# Fitting a nanobody to a hydrophobic patch on an ATPase

The surface this nanobody covers on its target, an ATPase or one domain of it, is largely hydrophobic: a stretch of helix, the loop that follows, and neighbouring strands. All structures and binding effects here are computed, not measured, and may be mistaken.

Target sequence: MSQTIAAIGEQALLDGFRLAGVSVFASSTDEEIRRAWTALPAHTAVVILTPRSAHALAPVMADPRSPMTVVLP

Starting nanobody: QVQLQESGGGLVQPGGSLRLSCAASGFTYGVFLLSWVRQAPGEGREWVSTIIPKIDSAYYADSVKGRFTIARDNVKNTLYLLMDSLKSDDTAVYYCARTVVLRGSPVYWGQGTQVTVSS

Predicted starting complex, target first:
């Protein structure tokens, strides 16, 4: 599998990204969000995050080994 | 309101090349994804390529990687798909799409351009 783009967060905010080749991990709780993050494929280059997801993942996003993130405004 | 119009499709022999264009009119502010999606006869839509302008990064489906290049021209507000080494499996209607990085992820579509790869 080549490089991928992922998105984590509430499904209603993210469904349109599926058409752009984004793997959407519908997640509605902090536990689901963190689980989705740990389950990301190793070749994931970019992760789109809802504001809720970015908040839940803040402790791990500073790690230089983490994929690049883009937070929804 | 953004409007998208594809052009550049046509009939080409296997091994040939084409350049598709997608002219955008109107404005979409903020962060967005620019994509090509294709649909072959009797099949569902297949994602081909996406560019993320904010980080200047491009991504491709495995079926086209190494043969297709997505590019954009900010001055002309135009998205391109440069297709090389075309195969019969590439025959499809090609759509450009713009997905806004906002809640609800709205998507704007073009009308499509036909690409036919045949001997």
């Amino acid at each position: 599998m080549s490089q991928t783009i992922a998105a984590i967060g509430e499904q209603a905010l993210l469904d349109g990204f599926r058409l752009a080749g984004v793997s959407v991990f519908a997640s509605s709780t902090d536990e689901e969000i963190r689980r989705a993050w740990t389950a990301l494929p190793a070749h994931t280059a970019v992760v789109i995050l809802t504001p809720r997801s970015a908040h839940a993942l803040a402790p791990v996003m500073a790690d230089p080994r983490s994929p690049m993130t883009v937070v929804l405004p | 309101q953004v409007q998208l119009q594809e052009s550049g499709g046509g009939l080409v022999q296997p091994g040939g090349s084409l350049r598709l264009s997608c002219a955008a009119s109107g404005f979409t502010y903020g962060v967005f994804l620019l994509s090509w999606v294709r649909q072959a006869p009797g099949e569902g839509r297949e994602w081909v390529s996406t560019i993320i302008p904010k980080i200047d990064s491009a991504y491709y489906a495995d079926s086209v990687k190494g043969r297709f290049t997505i590019a954009r021209d900010n001055v002309k507000n135009t998205l391109y798909l440069l297709m090389d080494s075309l195969k019969s499996d590439d025959t499809a209607v090609y759509y450009c799409a713009r997905t806004v990085v906002l809640r609800g992820s709205p998507v704007y579509w073009g009308q499509g351009t036909q690409v036919t790869v045949s001997s």

Numbering runs sequentially along each chain, with no antibody scheme, and residues belong to the nanobody unless marked as the target's. At the start, the CDR3 loop lies against the target's helix at L13, G16 and F17. W47 and T50 hydrogen-bond to the backbone of target A20 in the loop, and CDR2 reaches the target's strands at I5 and V46. Each trial mutates the best design so far, the template, and is compared with it.

## Around the target's A20 loop

Q: The S35I, V101I variant and the template are predicted to bind about equally. True or false?

A: False; the variant is predicted to bind far worse. In the template, S35 grazes target A20, and V101 rests against target F17 and L72. The variant has no reliable placement on the target. Added bulk may crowd the interface, but neither mutation can be singled out.

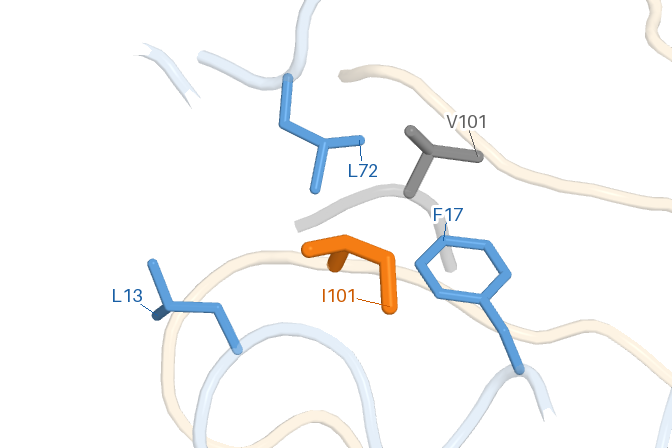
V101I near target L13, F17 and L72, with the old side chain gray, the new one orange and target residues blue. Throughout, dashed lines are the polar contacts of just the one model drawn; the description keeps to bonds found in a majority of the models.

Q: What consequence do L33V and T50L have for binding?

A: Predicted binding becomes weaker. L33 touches target F17 and A20, while T50 bonds to the backbone of target A20. The new contacts are uncertain, but valine has less reach and leucine lacks threonine's hydroxyl, so either could contribute.

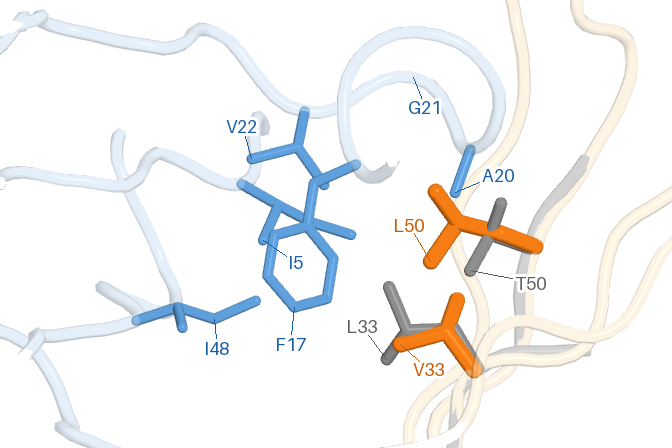
L33V and T50L, laid onto the template's pose, with target I5, F17, A20, G21, V22 and I48.

Q: Is binding preserved, improved or reduced following T50P and I55L?

A: Greatly reduced, in the prediction, with no dependable bound arrangement. Proline cannot supply T50's hydrogen bond and may distort the backbone, while leucine reshapes the side chain that meets target M68. Their effects cannot be separated, and the starting design remains the template.

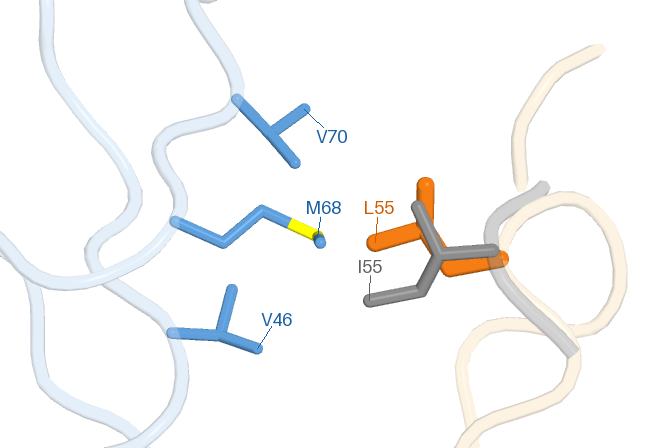
I55L, laid onto the template's pose, with target V46, M68 and V70.

## Along the helix and the target's C-terminal end

Q: What is the expected binding outcome of L102F with S105A?

A: Probably improved binding, and both mutations enter the template. L102 only brushes the target, whereas F102 settles against target P73. A105 stays against target G16 and F17 but gives up serine's hydrogen bonds to the backbone of target L13 and G16. L33 also loses target F17, and V107 loses target G16. Better nonpolar packing may outweigh these losses.

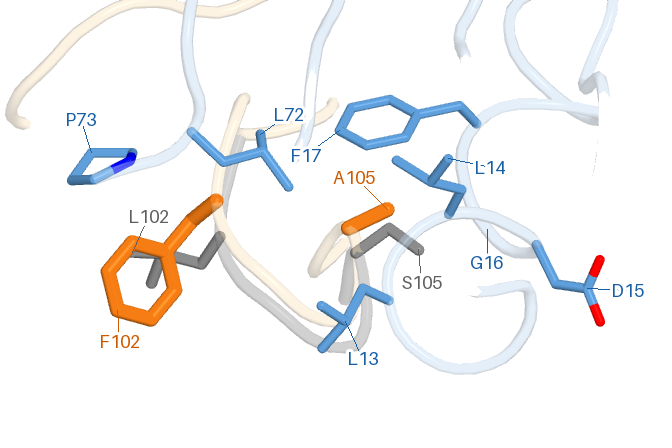
S105A and L102F with target L13 through F17, L72 and P73.

Q: V31L leaves predicted binding about where it is. True or false?

A: True, so the template keeps valine. V31 has no steady partner, and the longer leucine reaches target V70. An added contact does not necessarily bring a gain.

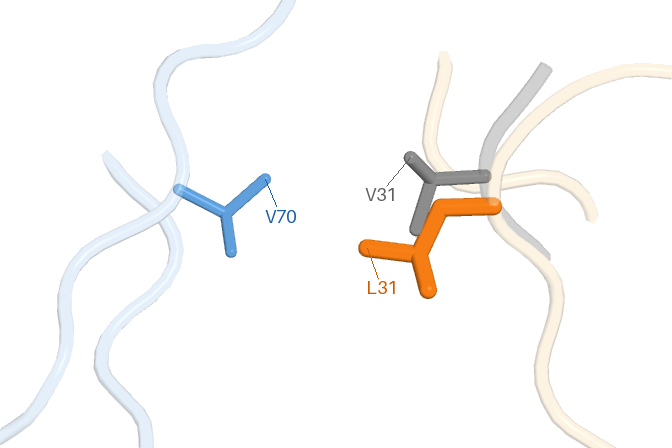
V31L beside target V70.

Q: What do I55M and F102L do to binding?

A: Predicted binding hardly changes, and neither is kept. Methionine retains target M68 and adds target V46, while leucine meets target P73 as phenylalanine does. This hints that the earlier gain does not need the aromatic ring, although I55M could be masking a loss.

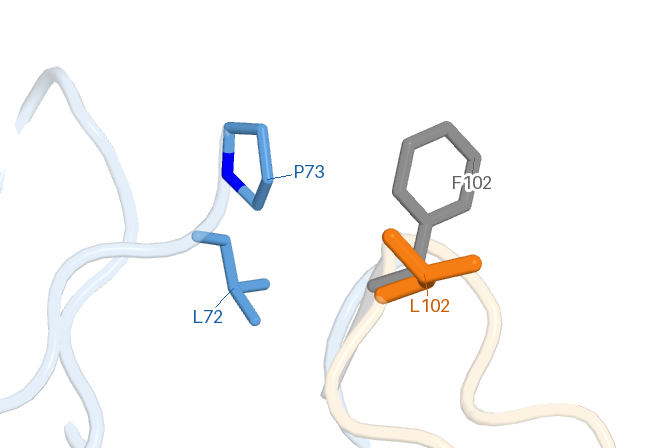
F102L beside target L72 and P73.

Q: Does G104Q preserve, improve or reduce binding?

A: Modelled binding is preserved, and glycine stays. Both residues hydrogen-bond to target L13 backbone to backbone, which may be why the side chain matters little.

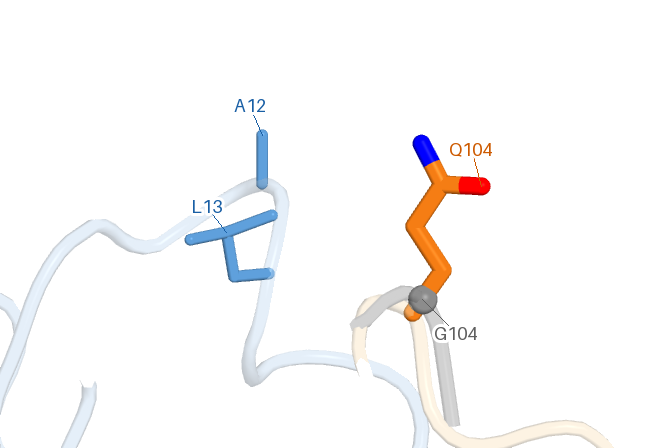
G104Q beside target A12 and L13.

Q: What should we expect from V31M with G104D?

A: Probably unchanged binding, so the template stands. Methionine reaches target V70, as leucine does, and aspartate keeps the main-chain bond to target L13. Both positions appear tolerant.

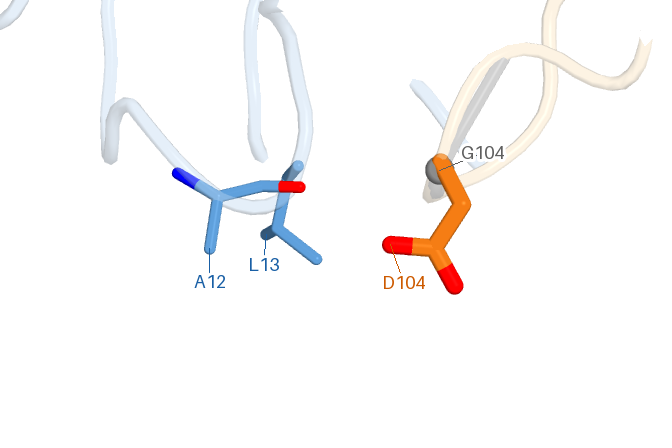
G104D beside target A12 and L13.

## Where CDR2 meets the loop and strands

Q: The T50I variant and the template are predicted to bind about equally. True or false?

A: False; predicted binding is far worse, and the variant cannot be placed with confidence. Isoleucine branches like threonine but is larger and has no hydroxyl for the backbone of target A20. Together with the leucine and proline variants, this single mutation suggests that the site needs a small hydrogen-bonding side chain.

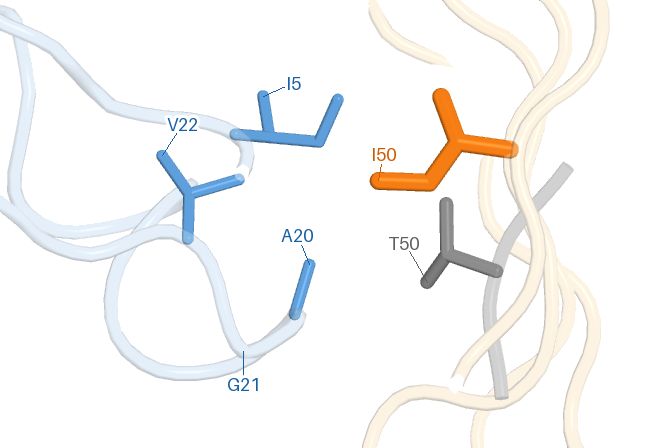
T50I with target I5, A20, G21 and V22.

Q: What consequence does I52V have for binding?

A: Essentially none is predicted, and isoleucine stays. The shorter valine keeps target I5 but loses target V46, and L33 slips off target A20. Those contacts seem dispensable in this template.

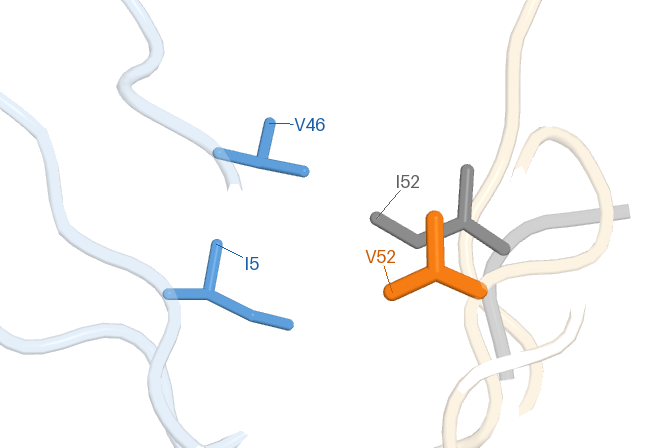
I52V beside target I5 and V46.

Q: Is binding preserved, improved or reduced following Y59I and V100T?

A: Predicted binding is sharply reduced. Y59 lies across target Q3, T4 and I5, while V100 only skims target F17. No trustworthy pose emerges for the variant. Losing tyrosine's broad ring is a plausible cause, but V100T may share the responsibility.

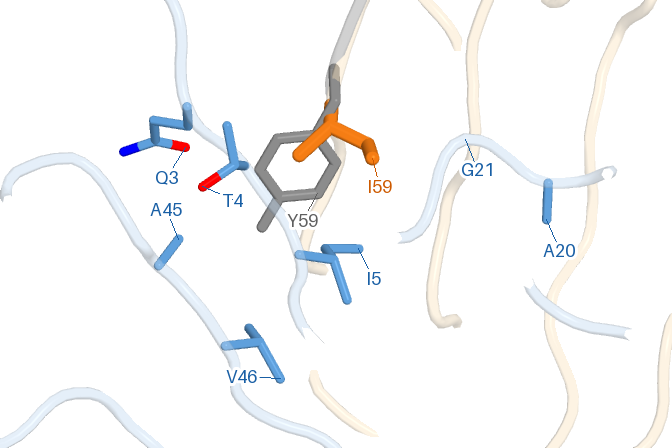
Y59I with target Q3, T4, I5, A20, G21, A45 and V46.

## CDR3 beside the helix

Q: What is the expected binding outcome of A105T?

A: Probably improved binding, and T105 joins the template. Where alanine touches target G16 and F17, threonine touches target L13 and F17 and hydrogen-bonds to the backbone of that L13. The nanobody also shifts, bringing F32 against target F17, I48 and V70. Meanwhile V101 loses target F17, F102 loses target P73, and G104 loses its backbone bond. The gain may come from threonine's pairing of hydroxyl and methyl, from F32's new seat, or from both.

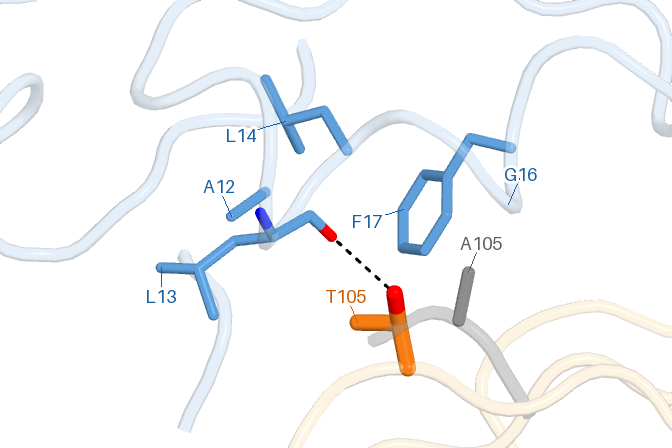
A105T with target A12, L13, L14, G16 and F17.

Q: P106T makes little difference to predicted binding. True or false?

A: False; the variant is predicted to bind better and becomes the template. Neither residue steadily touches the target, and elsewhere D62 loses target M1 while T105 stops packing against target L13. The contacts do not explain the gain.

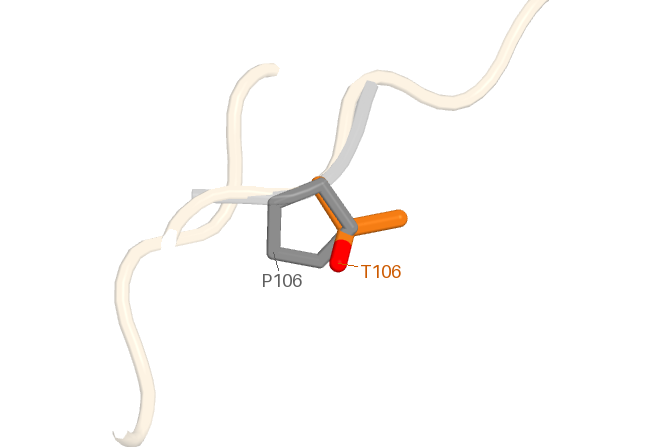
P106T, with no target residue close enough to be drawn.

## The tip of CDR2

Q: How does I55F affect binding?

A: Predicted binding becomes much weaker, so isoleucine stays. Both side chains touch target M68 and V70, leaving the drop unexplained by contacts alone. A rigid ring may fit this spot poorly.

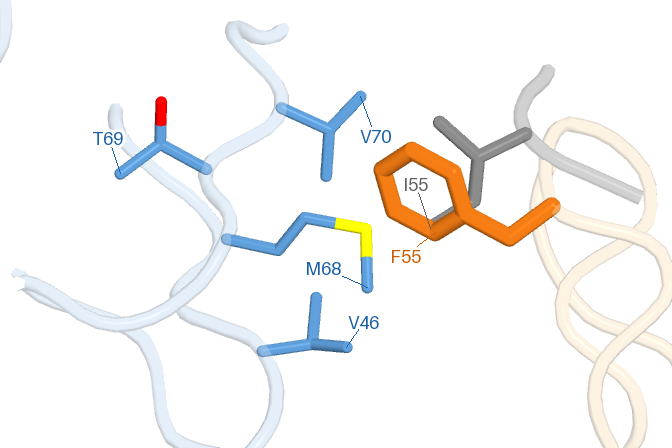
I55F with target V46, M68, T69 and V70.

Q: Does P53V preserve, improve or reduce binding?

A: Computed binding improves, and V53 is carried forward. Neither proline nor valine has a steady target contact, but neighbouring I52 gains target I48. Removing proline's constraint may let CDR2 settle against the strands.

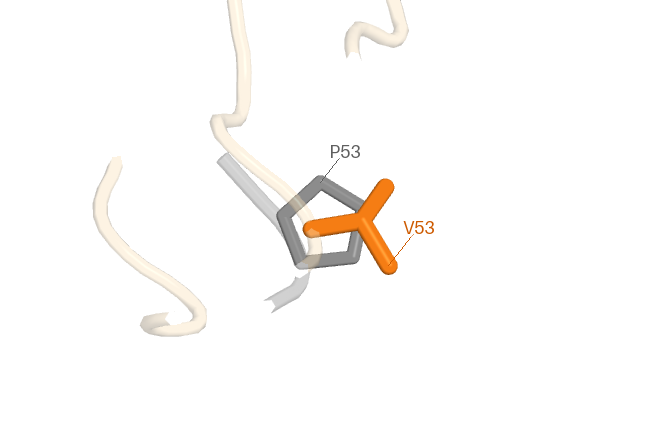
P53V, with no target residue close enough to be drawn.

## Around target F17

Q: What outcome is expected from T99V with T105S?

A: Probably diminished binding, and neither is kept. V99 touches target F17 just as T99 does. S105 bonds to the backbone of target L13 and D15 but no longer packs against target F17. That packing may be worth more than the added bond, though T99V could also carry a cost.

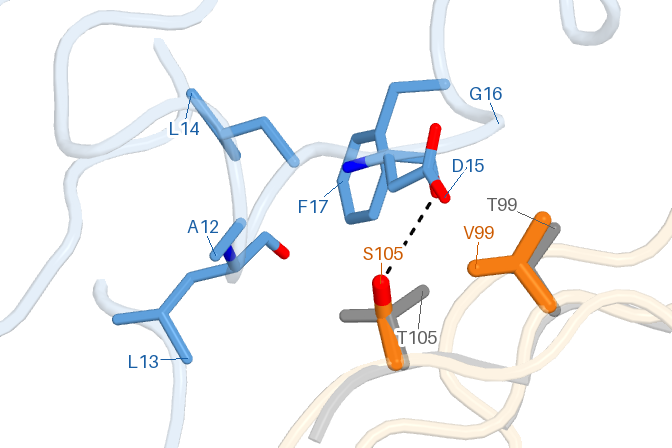
T105S and T99V with target A12 through F17.

Q: The S35V, T105I variant and the template are predicted to bind about equally. True or false?

A: False; it is predicted to bind worse, and the template stands. V35 touches target A20, as serine does. I105 packs against target L13 and F17 but loses threonine's hydrogen bond. Each mutation removes a hydroxyl, and either loss could matter.

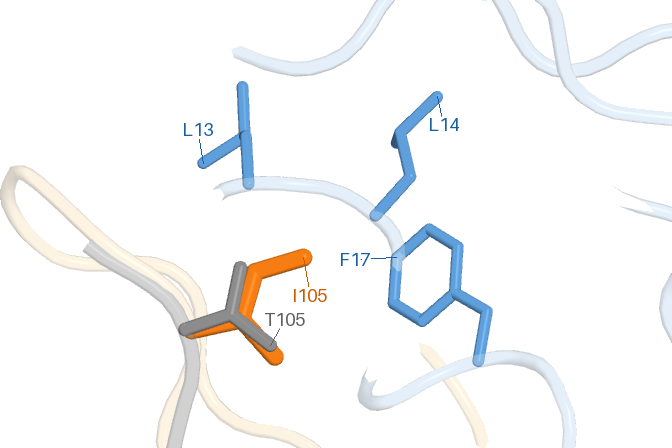
T105I with target L13, L14 and F17.

## What this surface wants

The best design carries P53V, L102F, S105T (by way of alanine) and P106T. It is predicted to bind far better than the start, with a confidently modelled interface.

Final nanobody: QVQLQESGGGLVQPGGSLRLSCAASGFTYGVFLLSWVRQAPGEGREWVSTIIVKIDSAYYADSVKGRFTIARDNVKNTLYLLMDSLKSDDTAVYYCARTVVFRGTTVYWGQGTQVTVSS

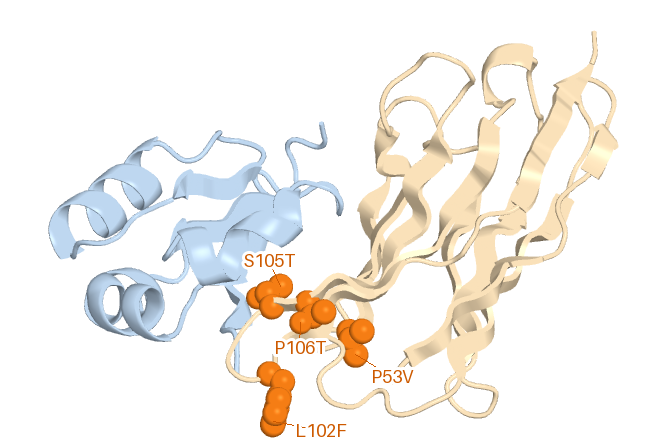
The whole final complex, with the target pale blue, the nanobody pale orange and side chains that differ from the start as orange spheres.

The predictions favor hydrophobic coverage, pinned by small side chains that hydrogen-bond to the target's backbone. Target F17 is the hub, surrounded by F32, L33, T99, V101 and T105, and F32's ring also spans target I48, V70, L72 and P73. At the loop, W47 and T50 bond to target A20, and W109 covers target L19. I52, I55 and Y59 lie on the strands, where K54 bonds to the backbone of target V71.

Threonine is the favored residue at both 50 and 105, apparently because it can bond and pack in little space. Valine at 53 and threonine at 106 are preferred over proline, even without steady target contacts. Positions 31 and 104 accept the replacements tried but gain nothing from them.

The clearest things to avoid are a nonpolar replacement for T50 and phenylalanine at 55. More tentatively, since the evidence comes from paired mutations, the predictions favor keeping a small serine at 35 and an aromatic ring at 59.